The target is shikimate kinase from a Bacteroidales bacterium.

Target sequence: MMRIFLTGYMGSGKSTLGKRLANKLGLSFIDLDEYFEQKFKTSISLFFERFGEASFRRLEHEVLREVIKKFDDVVISSGGGTPCYDNNMDLMNRNGTTIYMKLPAGVLAFRLSKSPFRYKRPMLKGLDKNSMLQTITRHLEEREVFYSQSKIVIDAHKSTVEKIAELIINAI

Starting minibinder: MSLTEEIIELVKKGKKDEAQDVIKEFLEKYPVTSEDRIEIYLLLLDGDSESLIELLEKVEKENQ

Computed backbone of the complex, before any changes:
Amino acid sequence: MMRIFLTGYMGSGKSTLGKRLANKLGLSFIDLDEYFEQKFKTSISLFFERFGEASFRRLEHEVLREVIKKFDDVVISSGGGTPCYDNNMDLMNRNGTTIYMKLPAGVLAFRLSKSPFRYKRPMLKGLDKNSMLQTITRHLEEREVFYSQSKIVIDAHKSTVEKIAELIINAI
Amino acid sequence: MSLTEEIIELVKKGKKDEAQDVIKEFLEKYPVTSEDRIEIYLLLLDGDSESLIELLEKVEKENQ
């Protein structure tokens, strides 16, 4: 049984790398945010607007529990906030191999400034480059304490999917 | 026993995981809006059995 969780800030490429890693390892792939949206027939941004973040985190925890229960041989791309709430980081560590896809705040700010999906990130709307970097830096610092609890930490800027797959295979 | 009765019995016994499984079956049988779908699960997590019963019965009546 091989269950792998990708953690990291928004813009770290968890879903893109996760799909490639799953293919390389012969595993299925789940994007936890997409799973949530399919289950509840809503976008996460609309969910936040109508029900609020507290309700989102409660149902996100239940979705994480459901995915762990149903799937054994899988790469799961978690949301940027997933590890930071409801002891989800501990739950993931007890149920698989966690990987932190680490990137410097400057690289994240650059990627997010170029993203066509900025509308999914209300905290970043309307910010100039300096304000965006400051916001991301502060927010990443708050979340780092959770991501760094991952069993494996990789430099997502400098690591290929092939190298990451080798690290996982050698560590099992 | 109806799916609603089964859900409520499980909730009263504190078997929320099992109740979630029956809720999935209920929602396959009775189409609802995304808002009602979300509310059903939130009421389950809140333990608000009275509101949950009312919403499930409303959904059943609207599909008859």

None of these binders has been made or tested, so every structure and outcome is a prediction.

## Candidate 1: Glu35Asp and Leu45Tyr

With Glu35Asp and Leu45Tyr in its third helix, the binder ranks lower than the starting design, which remains the parent. Asp35 keeps the salt bridge to target Arg50 and also touches Phe51. Leu45 lies against the target's Arg58 and Glu62, whereas the larger tyrosine rests on Leu59 and Glu62. Binder Gln20 also switches its hydrogen bond from target Glu62 to Lys39, so the ring may be disturbing the local fit.

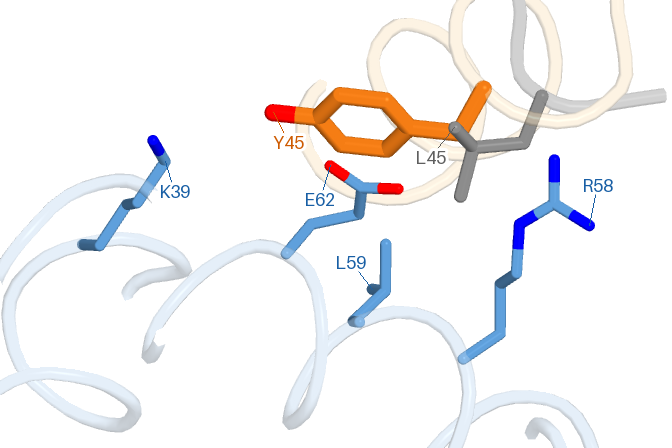
Leu45Tyr is shown with target Lys39, Arg58, Leu59 and Glu62, with the old side chain gray, the new one orange and target residues blue. Only one of the repeated predictions is pictured each time, with dashes for its possible hydrogen bonds; the text follows the consensus of the predictions, so the two can differ.

## Candidate 2: Leu42Gln and Leu45Glu

Leu42Gln with Leu45Glu is predicted to bind far worse, and no reliable pose emerges. In the parent, Leu42 covers the target's Phe51, Ser55 and Leu59. Making both leucines polar probably strips away hydrophobic contact, and Glu45 may also be repelled by target Glu62.

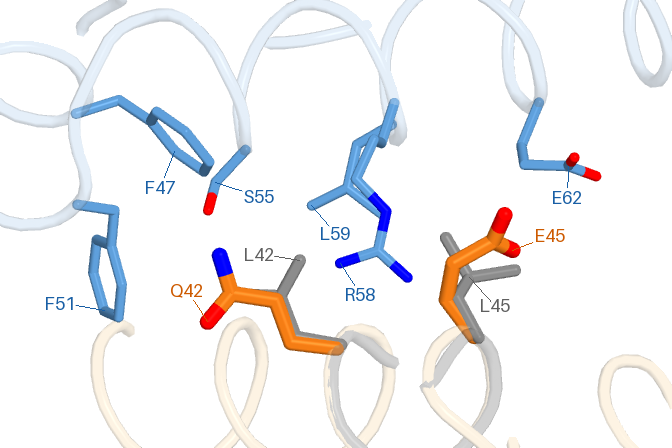
Leu42Gln and Leu45Glu are overlaid on the parent's pose, near target Phe51, Ser55, Arg58, Leu59 and Glu62.

## Candidate 3: Ser34Tyr and Tyr41Thr

The pair Ser34Tyr and Tyr41Thr ranks far lower and leaves the binder's placement uncertain. The parent's small Ser34 sits against target Lys41, while its Tyr41 lies over target Lys39 and Phe40. Crowding at the first position or loss of the aromatic ring at the second could explain the drop.

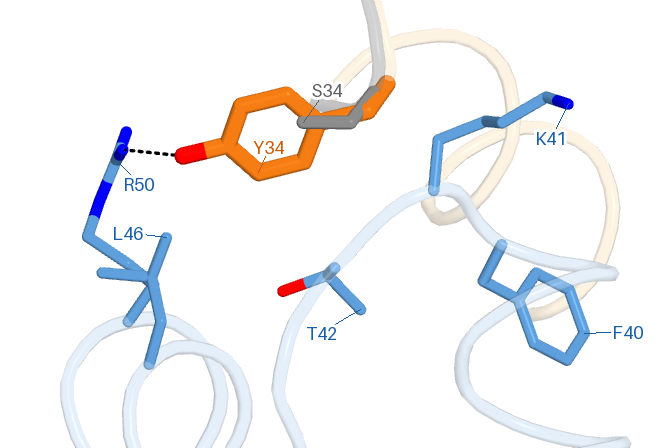
Ser34Tyr appears among target Phe40, Lys41, Thr42, Leu46 and Arg50.

## Candidate 4: Gln20Asn and Leu42Tyr

Combining Gln20Asn and Leu42Tyr gives a design that is inferior by the score. In the binder's second helix, Asn20 trades the hydrogen bond with target Glu62 for bonds to Lys39 and Glu66. Tyr42 bonds to the backbone of target Ser55 and reaches Arg58, but leaves Phe51. The new polar contacts may not repay the loss of leucine's fit.

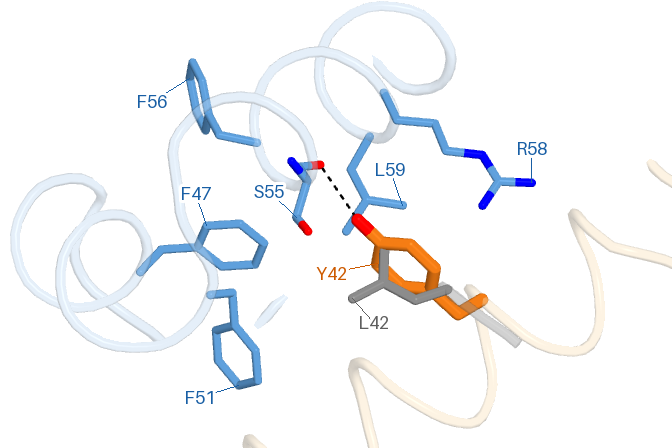
Leu42Tyr is drawn with target Phe51, Ser55, Arg58 and Leu59.

## Candidate 5: Asp17Trp and Ile38Trp

Asp17Trp and Ile38Trp together rank far lower, with no dependable model of the complex. Asp17 forms a salt bridge with target Arg65, which tryptophan cannot replace. Ile38 nestles among the target's Phe40, Thr42, Phe47 and Phe51, a largely hydrophobic site that may be too tight for an indole ring.

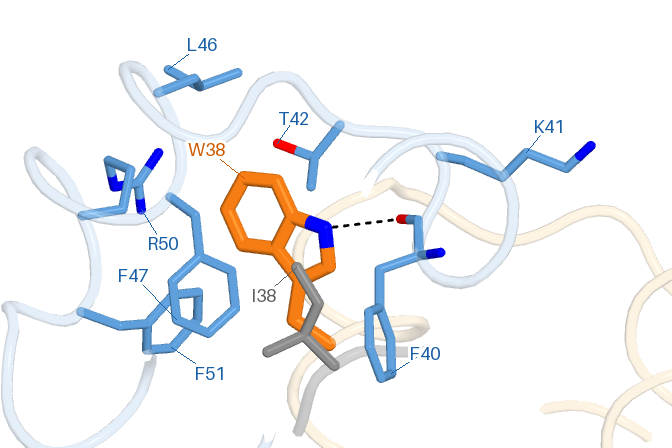
Ile38Trp is shown amid target Phe40, Thr42, Phe47 and Phe51.

## Candidate 6: Gln20Ala and Leu44Lys

Carrying Gln20Ala and Leu44Lys, the binder ranks higher and becomes the parent. Alanine gives up the hydrogen bond to target Glu62, and neither leucine nor lysine at position 44 touches the target consistently in these models. The contacts do not explain the gain, though a positive charge near the acidic Glu62 could help.

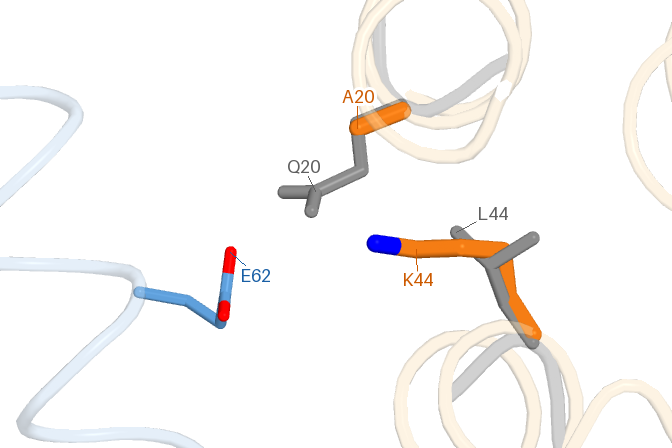
Gln20Ala and Leu44Lys appear beside target Glu62.

## Candidate 7: Ile38Phe and Asp46Glu

Predicted binding is far worse with Ile38Phe and Asp46Glu, and the pose is unresolved. A rigid ring at position 38 may crowd the target phenylalanines that accommodate isoleucine. Glutamate preserves the charge of Asp46, but its extra length could strain the salt bridge to target Arg58.

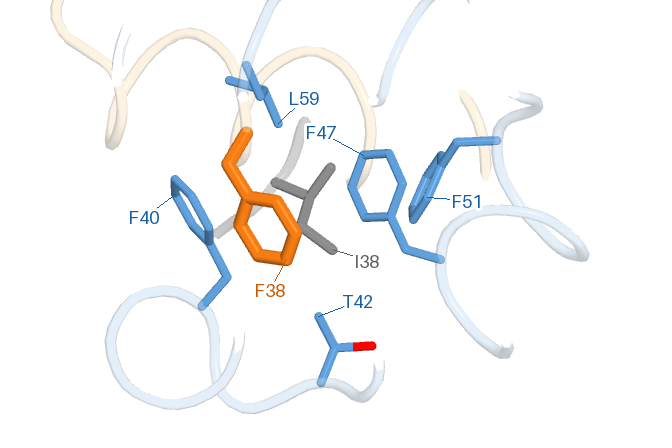
Ile38Phe is drawn with target Phe40, Thr42, Phe47, Phe51 and Leu59.

## Candidate 8: Glu35Tyr and Leu45Gln

Glu35Tyr with Leu45Gln is far inferior by the score. Tyr35 rests on target Arg50 and Phe51 but cannot keep glutamate's salt bridge to Arg50. Gln45 only grazes target Glu62, where leucine covers both it and Arg58. Binder Lys44 now pairs with Glu62, apparently too little compensation.

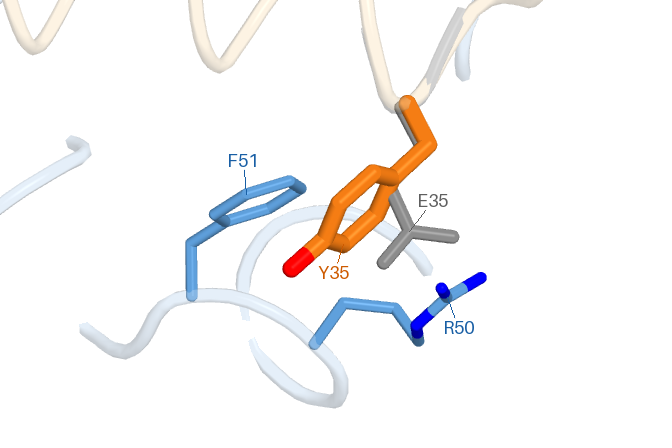
Glu35Tyr is shown against target Arg50 and Phe51.

## Candidate 9: Tyr41Trp and Asp46Glu

The substitutions Tyr41Trp and Asp46Glu rank far lower. Trp41 still lies on target Lys39 and Phe40, and Glu46 still pairs with target Arg58. Binder Lys24 gains a salt bridge to target Glu66 but approaches the like-charged Lys39. These contacts hardly explain so large a drop; the larger side chains may simply fit less well.

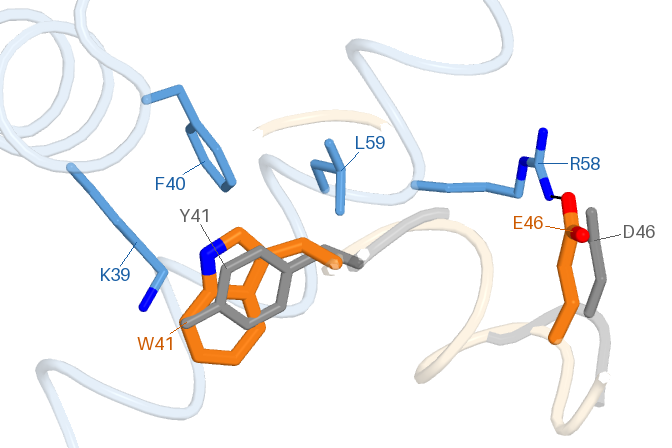
Tyr41Trp and Asp46Glu appear with target Lys39, Phe40, Arg58 and Leu59.

## Candidate 10: Arg37Asn and Leu42Met

A binder with Arg37Asn and Leu42Met is predicted to bind far worse. Asn37 bonds to the backbone of target Lys39 and stays on Phe40, but lacks arginine's contact with Lys41. Met42 shifts from target Phe51 toward Arg58, and binder Ile38 loses target Thr42. Looser packing may outweigh the polar contacts that binder Ser34 and Lys44 gain.

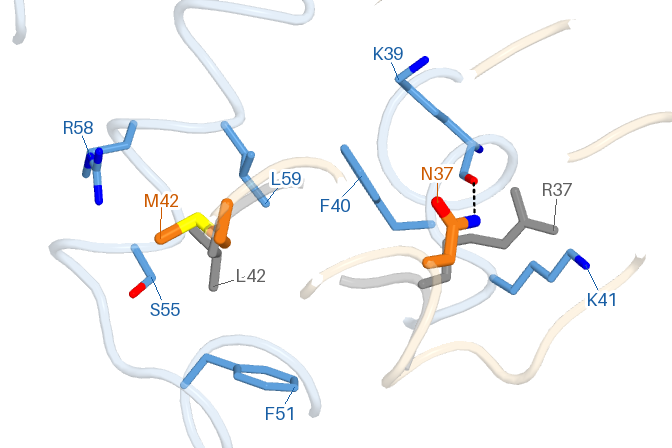
Leu42Met and Arg37Asn are drawn with target Lys39, Phe40, Lys41, Phe51, Arg58 and Leu59.

## Candidate 11: Lys24Gln and Ile38Val

Lys24Gln with Ile38Val ranks about level with the parent and is not carried forward. Gln24 removes a positive charge near target Lys70 and hydrogen-bonds to Lys39. Val38 keeps the target's Phe40, Phe47 and Phe51 but loses Thr42, while binder Leu42 slips off Phe51. A polar gain and a packing loss may cancel, or both may be minor.

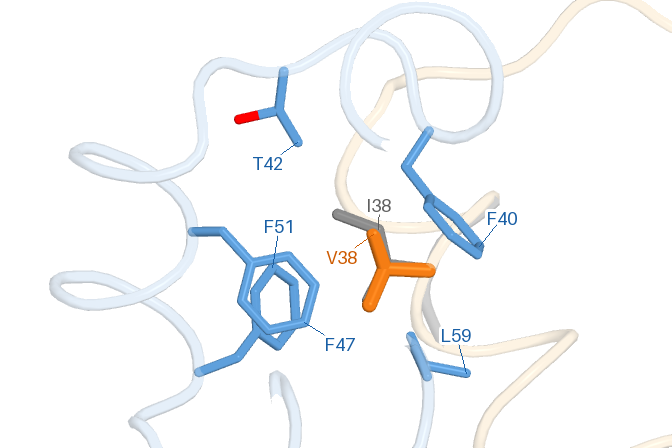
Ile38Val is shown among target Phe40, Thr42, Phe47 and Phe51.

## Candidate 12: Lys24Arg and Leu42Phe

With Lys24Arg and Leu42Phe, the design ranks far lower and has no trustworthy pose. Arginine retains the positive charge that sits near target Lys70 in the parent. Phenylalanine is hydrophobic like leucine, but may be too broad for the space by target Phe51, Ser55 and Leu59.

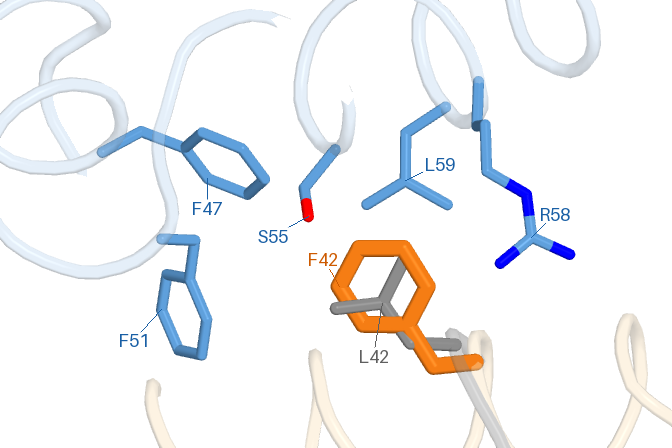
Leu42Phe appears with target Phe51, Ser55, Arg58 and Leu59.

## Candidate 13: Glu35Ser and Ile38Pro

Glu35Ser plus Ile38Pro is inferior by the score. Ser35 reduces the salt bridge with target Arg50 to a hydrogen bond. Pro38 still meets the target's phenylalanines but loses Thr42, and binder Ser34 comes off target Lys41. Proline lacks a backbone amide hydrogen, so it may also distort the helix.

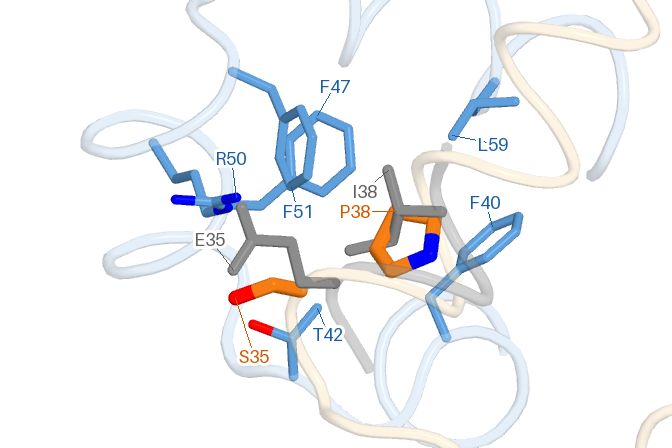
Ile38Pro and Glu35Ser are drawn with target Phe40, Thr42, Phe47, Arg50 and Phe51.

## Candidate 14: Lys24Asn and Pro31Asp

Lys24Asn and Pro31Asp yield a design that is predicted to bind better and becomes the parent. Asn24 removes the like charge near target Lys70 and hydrogen-bonds to Lys39 and Glu66, a mixed-charge pair that suits an amide able to both accept and donate. Position 31, in a binder loop, has no lasting target contact before or after, though it could influence the helix that follows.

Binder Ser34 gains bonds to the backbone of target Phe40 and Lys41. In exchange, binder Arg37 nears the positive charge of Lys41, Ile38 loses target Thr42 and Leu42 loses Phe51. Asn24 is the more visible explanation, but neither substitution is tested alone.

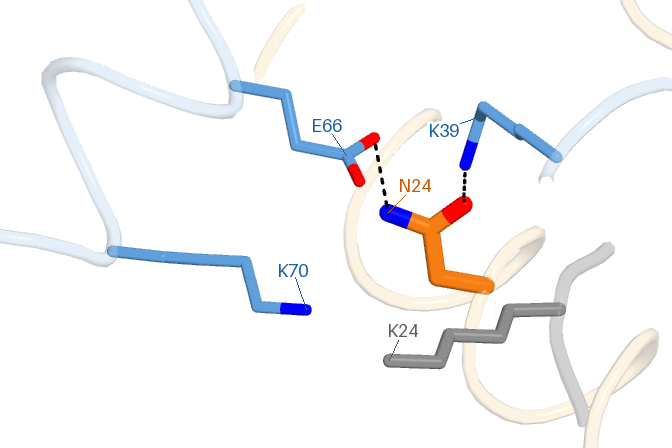
Lys24Asn is shown with target Lys39, Glu66 and Lys70.

## Candidate 15: Arg37Asn and Asp46His

Pairing Arg37Asn with Asp46His ranks far lower. Asn37 keeps the bond to the backbone of target Lys39 and escapes the charge of Lys41, but also stops resting against that residue. His46 offers target Arg58 a hydrogen bond in place of a salt bridge. New backbone bonds from binder Val32 and Leu45 do not seem to make up the difference.

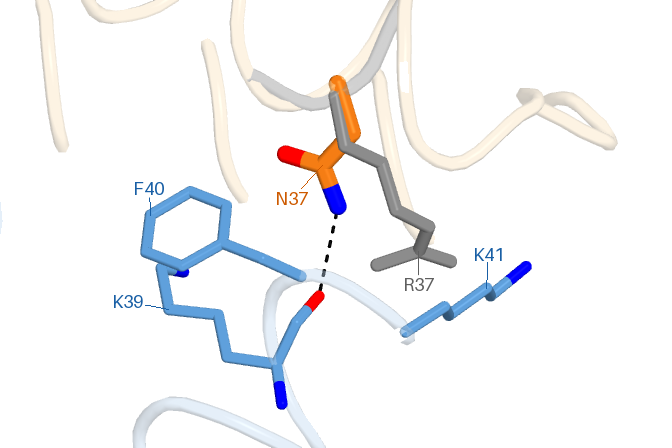
Arg37Asn appears beside target Lys39, Phe40 and Lys41.

## Candidate 16: Asn24Lys and Lys44Leu

Asn24Lys and Lys44Leu, both returns to starting residues, are predicted to bind worse. Lys24 gives up the bonds to target Lys39 and Glu66 and again approaches Lys70. Leu44 loses the salt bridge that Lys44 makes with target Glu62 in the current parent. The result supports keeping Asn24 and Lys44 together, without separating their contributions.

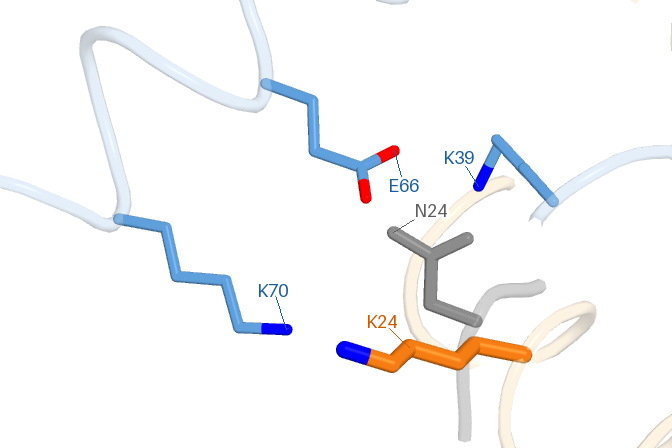
Asn24Lys is drawn with target Lys39, Glu66 and Lys70.

## Candidate 17: Ser34Tyr and Asp46Trp

The combination of Ser34Tyr and Asp46Trp is far inferior by the score. Tyr34 spreads over target Lys41, Thr42 and Leu46 and bonds to Arg50, but forfeits serine's bonds to the target backbone. Trp46 merely brushes target Arg58. The added bulk appears a poor trade for well-placed polar contacts.

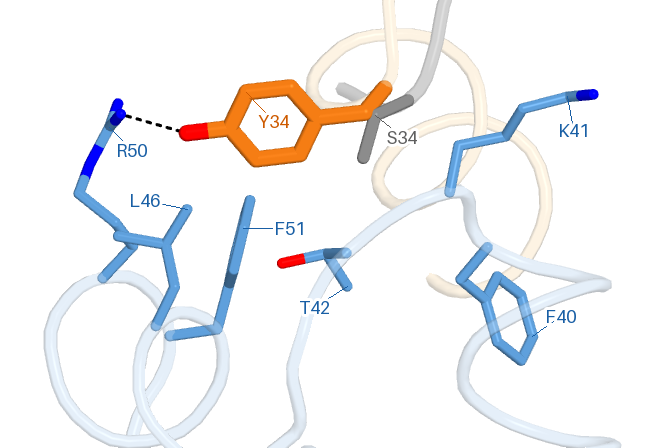
Ser34Tyr is shown with target Phe40, Lys41, Thr42, Leu46 and Arg50.

## Candidate 18: Asn24Asp and Arg37Lys

With Asn24Asp and Arg37Lys, predicted binding is far worse. Asp24 forms a salt bridge with target Lys39 but brings a negative charge close to Glu66. Lys37 retains the contacts with target Lys39 and Phe40 yet loses Lys41, as asparagine does at this position. Either the repulsion or the lost packing could be responsible.

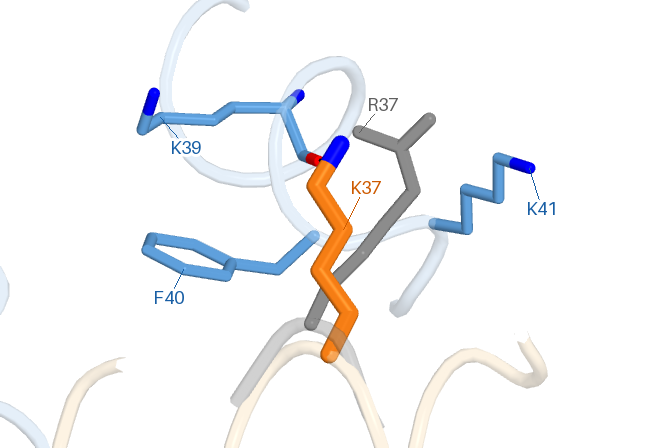
Arg37Lys appears with target Lys39, Phe40 and Lys41.

## Candidate 19: Asp21Arg and Asn24Ser

Asp21Arg with Asn24Ser ranks lower, so the parent stands. Reversing the charge at position 21 removes the salt bridge to target Lys69. Ser24 scarcely reaches target Lys39 and loses Glu66, probably because it is too short. Binder Arg37 and Lys44 also lose their polar links to target Lys39 and Glu62, respectively.

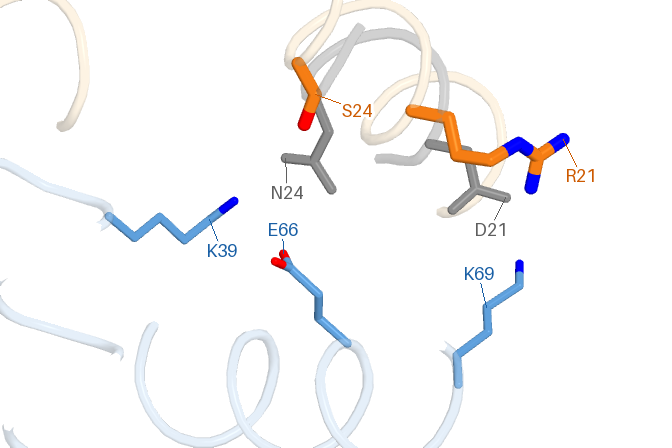
Asn24Ser and Asp21Arg are drawn with target Lys39, Glu66 and Lys69.

## The final design

Candidate 14 is the best overall. It carries Gln20Ala, Lys24Asn, Pro31Asp and Leu44Lys, ranks higher than the starting design and has a confidently predicted interface.

Final sequence: MSLTEEIIELVKKGKKDEAADVINEFLEKYDVTSEDRIEIYLLKLDGDSESLIELLEKVEKENQ

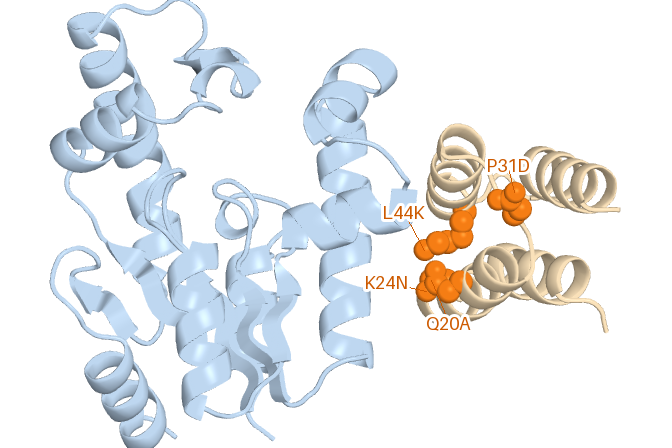
The final complex is shown with the target pale blue, the binder pale orange and the side chains that differ from the start as orange spheres.

## What this target wants

Because substitutions come in pairs, preferences at single positions are inferences. The predictions favor a hydrophobic core on the binder's third helix: Ile38 against target Phe40, Phe47 and Phe51, Tyr41 over Lys39 and Phe40, Leu42 on Ser55 and Leu59, and Leu45 along Arg58 and Glu62. Valine may be tolerated at position 38, but every candidate with a larger aromatic or a polar replacement in this core ranks lower.

Around the core, they favor matched charges. Binder Asp17, Asp21, Glu35 and Asp46 pair with target Arg65, Lys69, Arg50 and Arg58, respectively, and binder Lys44 with target Glu62. They also favor a neutral amide at position 24, between target Lys39 and Glu66, a small Ser34 that bonds to the target backbone, and Arg37 lying along target Phe40 and Lys41.

The changes to avoid, on these predictions, are bulk at position 34, a charge at 24, proline within the helix and loss of the acidic partners. Even conservative swaps such as Asp46Glu and Arg37Lys appear only in candidates that rank far lower, suggesting that length and shape matter here as well as charge.